# Designing an antibody Fv against a bAvd-like protein

The target is a bAvd-like domain-containing protein from Oceanospirillales: MGGSQFILRQKLEDFSFYFFPIIDRFPTREKWALCSQIKNCVYRLMRRCIQVEKSRDKRRFAFEMDVDMELLRYLIRLAHKSRYLNSKRLQTVSQKVGELGRILGGMLRSFGVQP

The starting Fv, with VH and VL each numbered sequentially: VH: QVQLPESGPRLVKPSETLSLTCSVSGESISFLFTMWTWIRQHPGKGLEWIGNINSNGNTLYSPSLKTRLTISIDTSKNQFYLRLNSATAADTAVYYCARYRSTSAAVLLLLAVLDVWGQGTTVTVSS VL: DIVMTQSPLSLPVTPGEPASISCRSSQSLVESDGKTDLDWYLQKPGQSPQLLIYLVSNRASGVPDRFSGSGSGTYFTLKISRVEAEDVGVYYCMQWLGDTMTFGQGTKVEIK

All structures and binding outcomes here are computed predictions, with no experimental measurements behind them.

## Design 1

Q: What happens to binding in the VH N56F + VH L60D variant?

A: It is predicted to go up. In CDR-H2, VH N56 touches only target N40, whereas the phenyl ring also covers S36 and Q37. VH D60 keeps leucine's contact with target W32, adding a hydrogen bond to it and a salt bridge to K31. VH N58 loses its hydrogen bond to target S36. Either mutation could drive the gain, and both carry forward.

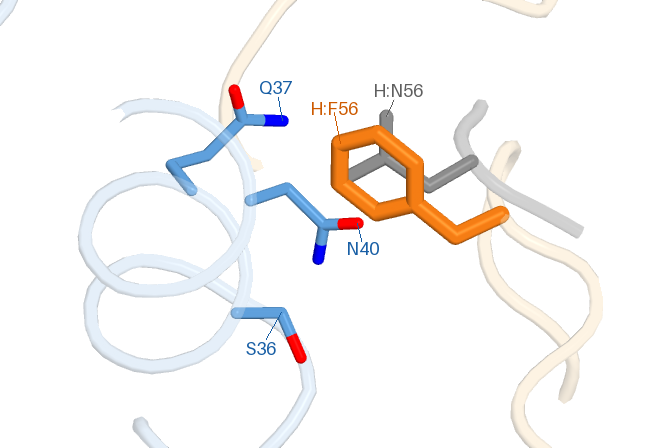
VH N56F, with the old side chain gray, the new one orange, and target S36, Q37 and N40 blue. The close-ups each come from a single predicted structure, whose polar contacts are dashed; the text counts only contacts that most of the models share.

## Design 2

Q: Does VH Y100T + VL D37Y make a worse binder than the best design so far?

A: Yes, predicted binding is far worse. Beforehand, VL D37 in CDR-L1 forms a salt bridge with target R29, which VH Y100 in CDR-H3 only grazes. The variant cannot be placed reliably, but removing a charge partner of that arginine is a plausible cause.

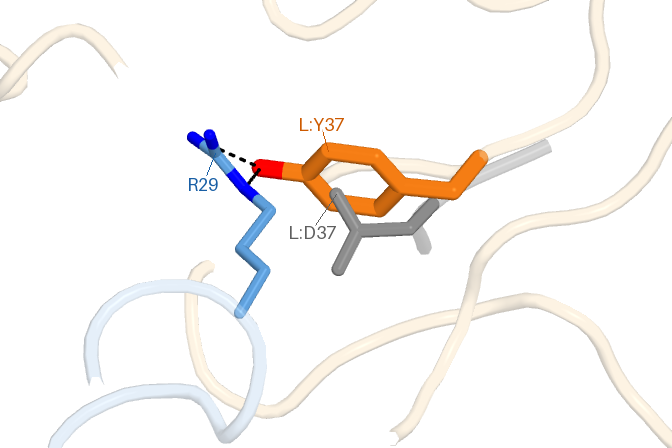
VL D37Y beside target R29.

## Design 3

Q: How would VH F33Y + VH Y100R change the interaction with the target?

A: It is expected to weaken it. In CDR-H1, VH Y33 meets target L34, Q37, L75 and L78, just as phenylalanine does. VH R100 gives up a glancing contact with target R29, and VL K35 no longer sits near that like charge. These contacts don't explain the decline, though a hydroxyl may suit the leucine-rich patch poorly.

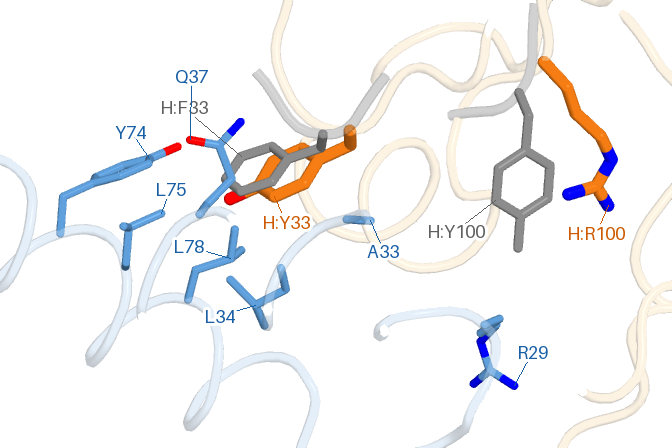
VH F33Y + VH Y100R with target R29, A33, L34, Q37, Y74, L75 and L78.

## Design 4

Q: If built, would VH N54L + VL D37Y beat the best design so far at binding?

A: Probably not; it is predicted to fall far short. In CDR-H2, VH N54 hydrogen-bonds to target S36 and the W32 backbone, which a leucine side chain cannot do. Nor can tyrosine replace the VL D37 salt bridge to target R29. No dependable complex emerges, and either loss could be responsible.

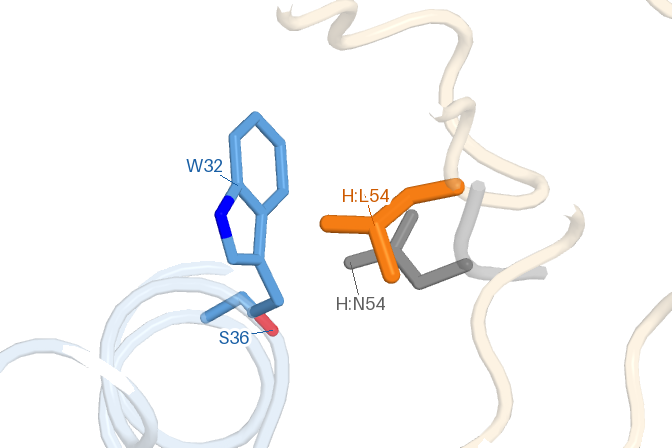
VH N54L near target W32 and S36.

## Design 5

Q: What happens to binding with VL D33P + VL G98A?

A: It drops sharply in the prediction. VL D33 in CDR-L1 rests against target P27 and pairs with R29, while the VL G98 backbone in CDR-L3 hydrogen-bonds to target T28. The variant's position is uncertain. Proline removes a charge, and either mutation could distort its loop.

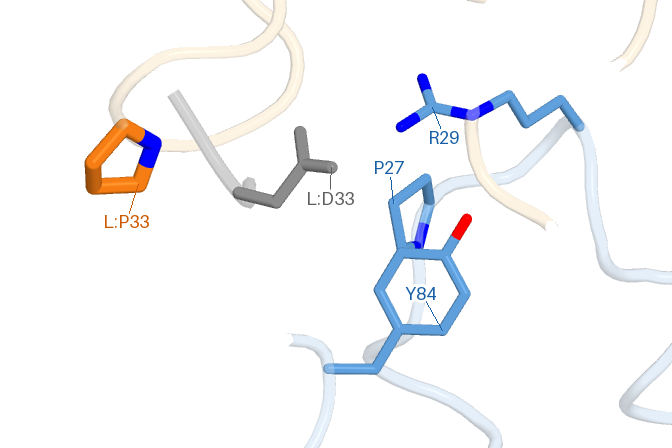
VL D33P, overlaid on the earlier design's pose, with target P27, R29 and Y84.

## Design 6

Q: Is the binder worse after VH L32M + VL W96F than the best design so far?

A: No, it is predicted to bind better. In CDR-H1, VH M32 lies against target Q37, as leucine does. In CDR-L3, VL W96 brushes target T28 and R29, and the smaller phenylalanine brushes only T28. The contacts offer no clear reason for the gain. Both mutations carry forward.

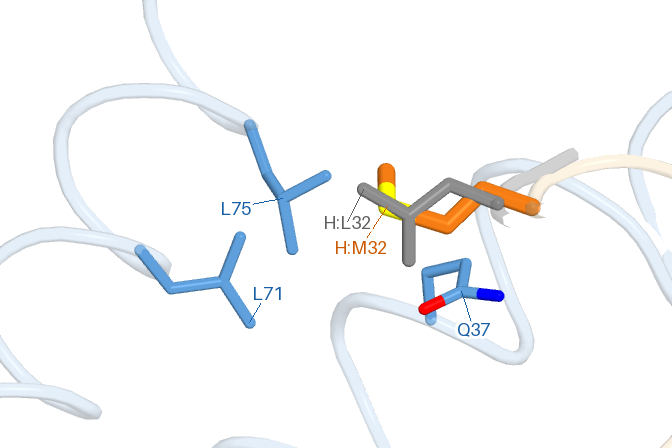
VH L32M with target Q37, L71 and L75.

## Design 7

Q: How would VH F56Y + VL S32G change the interaction?

A: It would weaken it greatly, by prediction. VH Y56 keeps target N40 but loses phenylalanine's contact with S36 and Q37. In CDR-L1, glycine removes the VL S32 hydrogen bond to the target R25 backbone. A salt bridge gained between VL D99 and target K31 apparently cannot compensate.

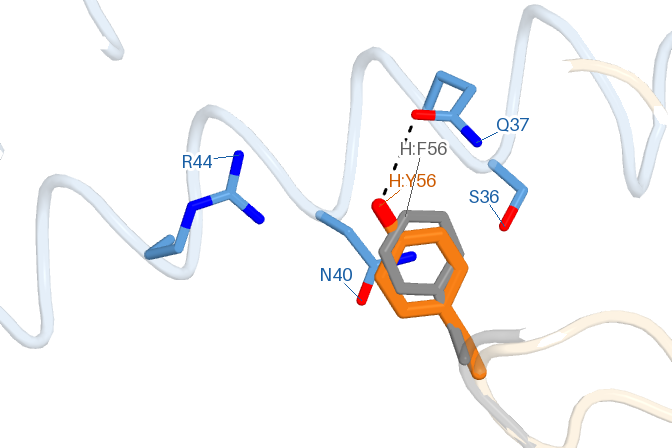
VH F56Y with target S36, Q37, N40 and R44.

## Design 8

Q: Would VH N58L + VH D60V, once built, outdo the best design so far?

A: Probably not; its computed binding is weaker. Both CDR-H2 positions still touch target W32, but valine loses aspartate's hydrogen bond to W32 and salt bridge to K31. VL F96 and VL D99 gain contact with target W32, and VL D99 pairs with target K31, while VH N54 stops packing against the tryptophan. This site may need polar partners as well as hydrophobic cover.

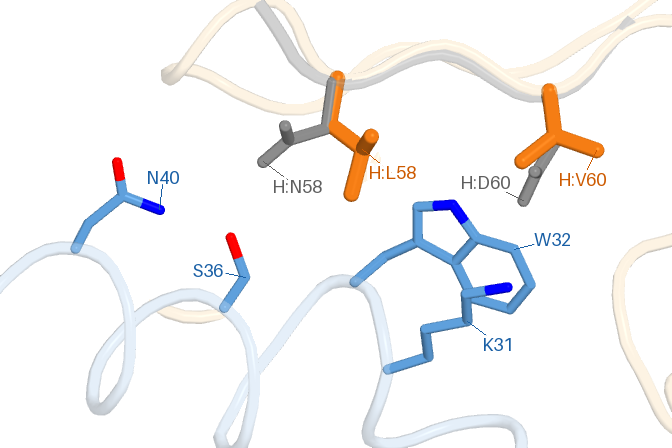
VH N58L + VH D60V with target K31, W32, S36 and N40.

## Design 9

Q: What happens to binding in the VH F33L + VL D33Y variant?

A: It is expected to go down. VH F33 spans target A33, L34, Q37, L75 and L78, but the smaller leucine reaches only L34. VL Y33 lies against target F26, P27, R83 and Y84, without aspartate's salt bridge to R29. VL E31 also loses its hydrogen bonds to target T28, and VH D60 its pairing with target K31. Both mutations may contribute.

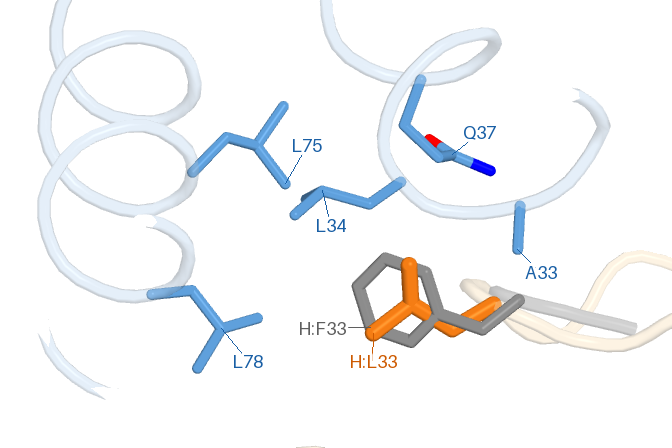
VH F33L with target A33, L34, Q37, L75 and L78.

## Design 10

Q: Is VH D60W + VL D33Q a worse binder than the best design so far?

A: Yes, it is predicted to bind much worse, and no trustworthy arrangement is found. The original aspartates form salt bridges, VH D60 with target K31 and VL D33 with target R29. Both replacements are neutral, and the bulky tryptophan might also crowd target W32.

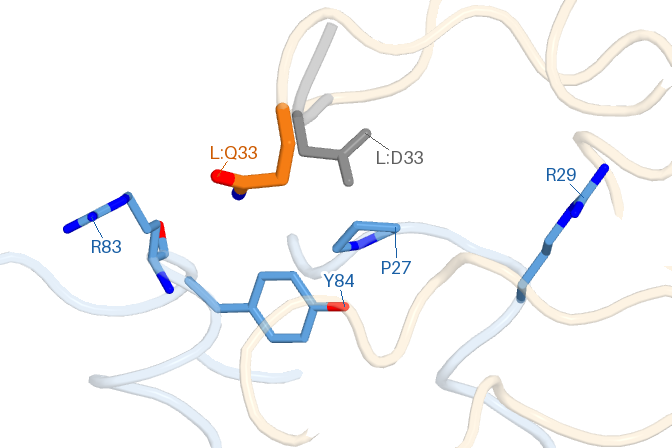
VL D33Q with target P27, R29, R83 and Y84.

## Design 11

Q: How would VH T59I + VL D33Y alter the interaction?

A: It is predicted to weaken it severely, leaving the new contacts unresolved. VH T59 in CDR-H2 only skims target W32, so losing the VL D33 salt bridge to target R29 is the more obvious suspect. However, VL D33Y still docks in design 9, so the isoleucine may matter too.

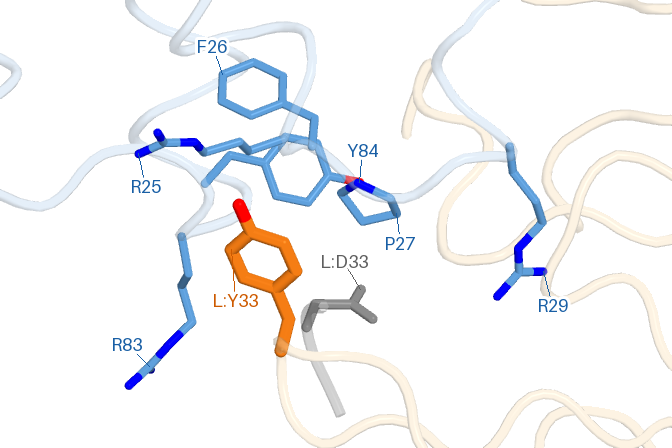
VL D33Y with target R25, F26, P27, R29, R83 and Y84.

## Design 12

Q: Assuming VL D37E + VL G98L were built, would it beat the best design so far?

A: Probably not; modelled binding falls far short, with no reliable placement. Glutamate keeps the charge of VL D37 but may be too long to pair well with target R29. Leucine may disturb the backbone hydrogen bond from VL G98 to target T28. Their effects cannot be separated.

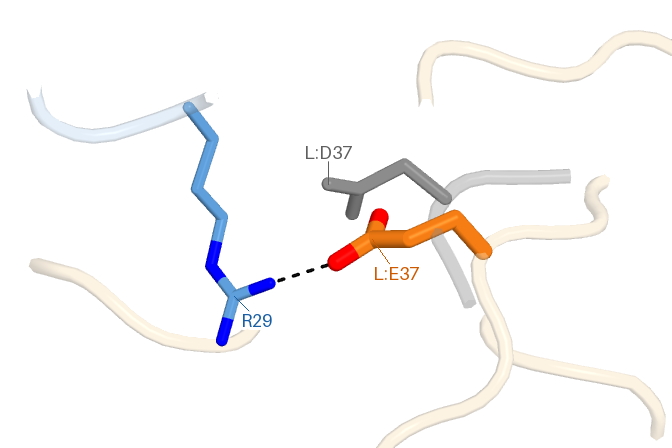
VL D37E beside target R29.

## Design 13

Q: What happens to binding with VL D33S?

A: It is predicted to go down. Serine touches target R83 and Y84, giving up aspartate's P27 contact and R29 salt bridge. VL E31 loses its hydrogen bonds to target T28, and VH F33 its contact with target A33. VL F96 now meets target R29, and the VL L97 backbone bonds to target T28. This lone mutation suggests that the aspartate both pairs with the arginine and positions CDR-L1.

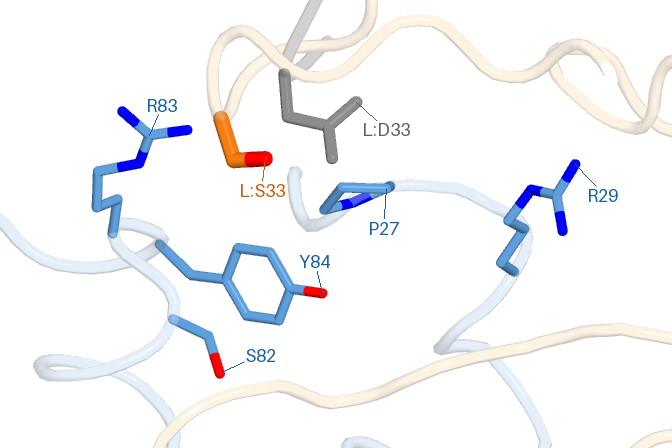
VL D33S with target P27, R29, S82, R83 and Y84.

## Design 14

Q: Is the binder worse after VL E31L than the best design so far?

A: Yes, its computed binding is far worse. In CDR-L1, VL E31 lies against target P27 and T28, hydrogen-bonding to the threonine's side chain and backbone. A leucine side chain cannot supply those bonds, which probably explains why the variant finds no convincing fit.

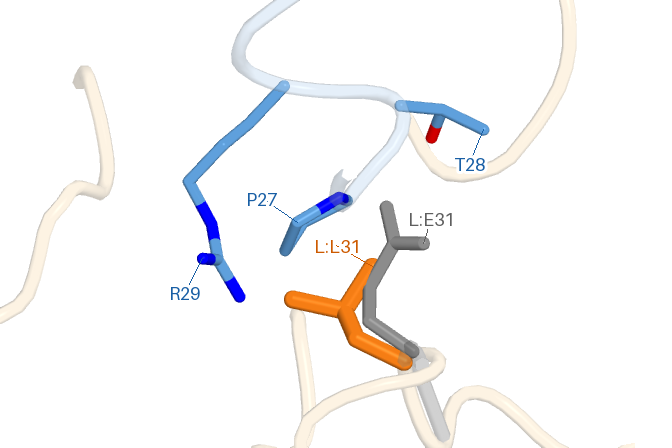
VL E31L, overlaid on the earlier design's pose, with target P27, T28 and R29.

## Design 15

Q: How would VH S104V change the interaction with the target?

A: It is predicted to strengthen it greatly. In CDR-H3, VH S104 has no lasting target contact, whereas valine nestles against target E30 and L34 and hydrogen-bonds to E30 through its own backbone. VH S102 gains a hydrogen bond to target E30, and VH T103 touches and hydrogen-bonds to target R29, although VH D60 loses its salt bridge to target K31. The branched, hydrophobic side chain may settle the loop onto the target. The mutation is kept.

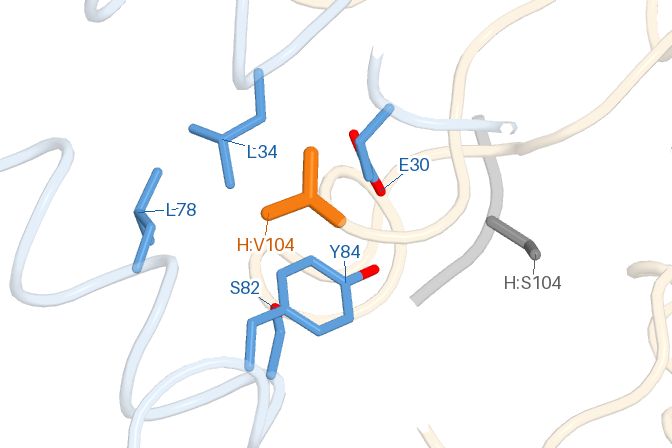
VH S104V, with the old binder overlaid on the new pose, near target E30, L34, L78, S82 and Y84.

## What this target wants

The best design overall is design 15, which carries VH L32M + VH N56F + VH L60D + VH S104V + VL W96F. It is confidently modelled and predicted to bind far better than the start.

Its sequence: VH: QVQLPESGPRLVKPSETLSLTCSVSGESISFMFTMWTWIRQHPGKGLEWIGNINSFGNTDYSPSLKTRLTISIDTSKNQFYLRLNSATAADTAVYYCARYRSTVAAVLLLLAVLDVWGQGTTVTVSS VL: DIVMTQSPLSLPVTPGEPASISCRSSQSLVESDGKTDLDWYLQKPGQSPQLLIYLVSNRASGVPDRFSGSGSGTYFTLKISRVEAEDVGVYYCMQFLGDTMTFGQGTKVEIK

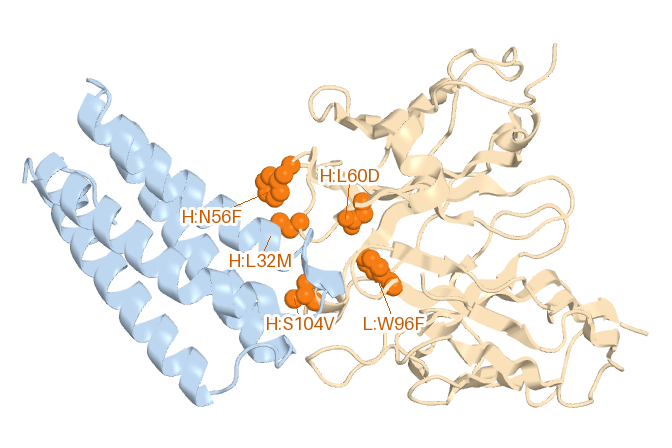
The final complex, with the target pale blue, the binder pale orange and side chains that differ from the start as orange spheres.

Around target P27, T28 and R29, the predictions favor an acidic CDR-L1: VL E31 for hydrogen bonds, and VL D33 and VL D37 for salt bridges. Single mutations support the first two. The case for VL D37, VL S32 and VL G98 rests on paired mutations.

Along the target's helices, they favor hydrophobic side chains, most clearly VH V104 against target E30 and L34. Paired mutations also point to VH F33 on target L34, L75 and L78, and VH F56 across target S36, Q37 and N40. Target W32 appears to prefer the hydrogen-bonding partners VH N54 and VH D60, while a salt bridge to target K31 seems dispensable.

The predictions argue against neutralizing the CDR-L1 acids and, less certainly, against enlarging VL G98, making the polar partners of target W32 hydrophobic, or replacing VH F33 or VH F56, even with tyrosine.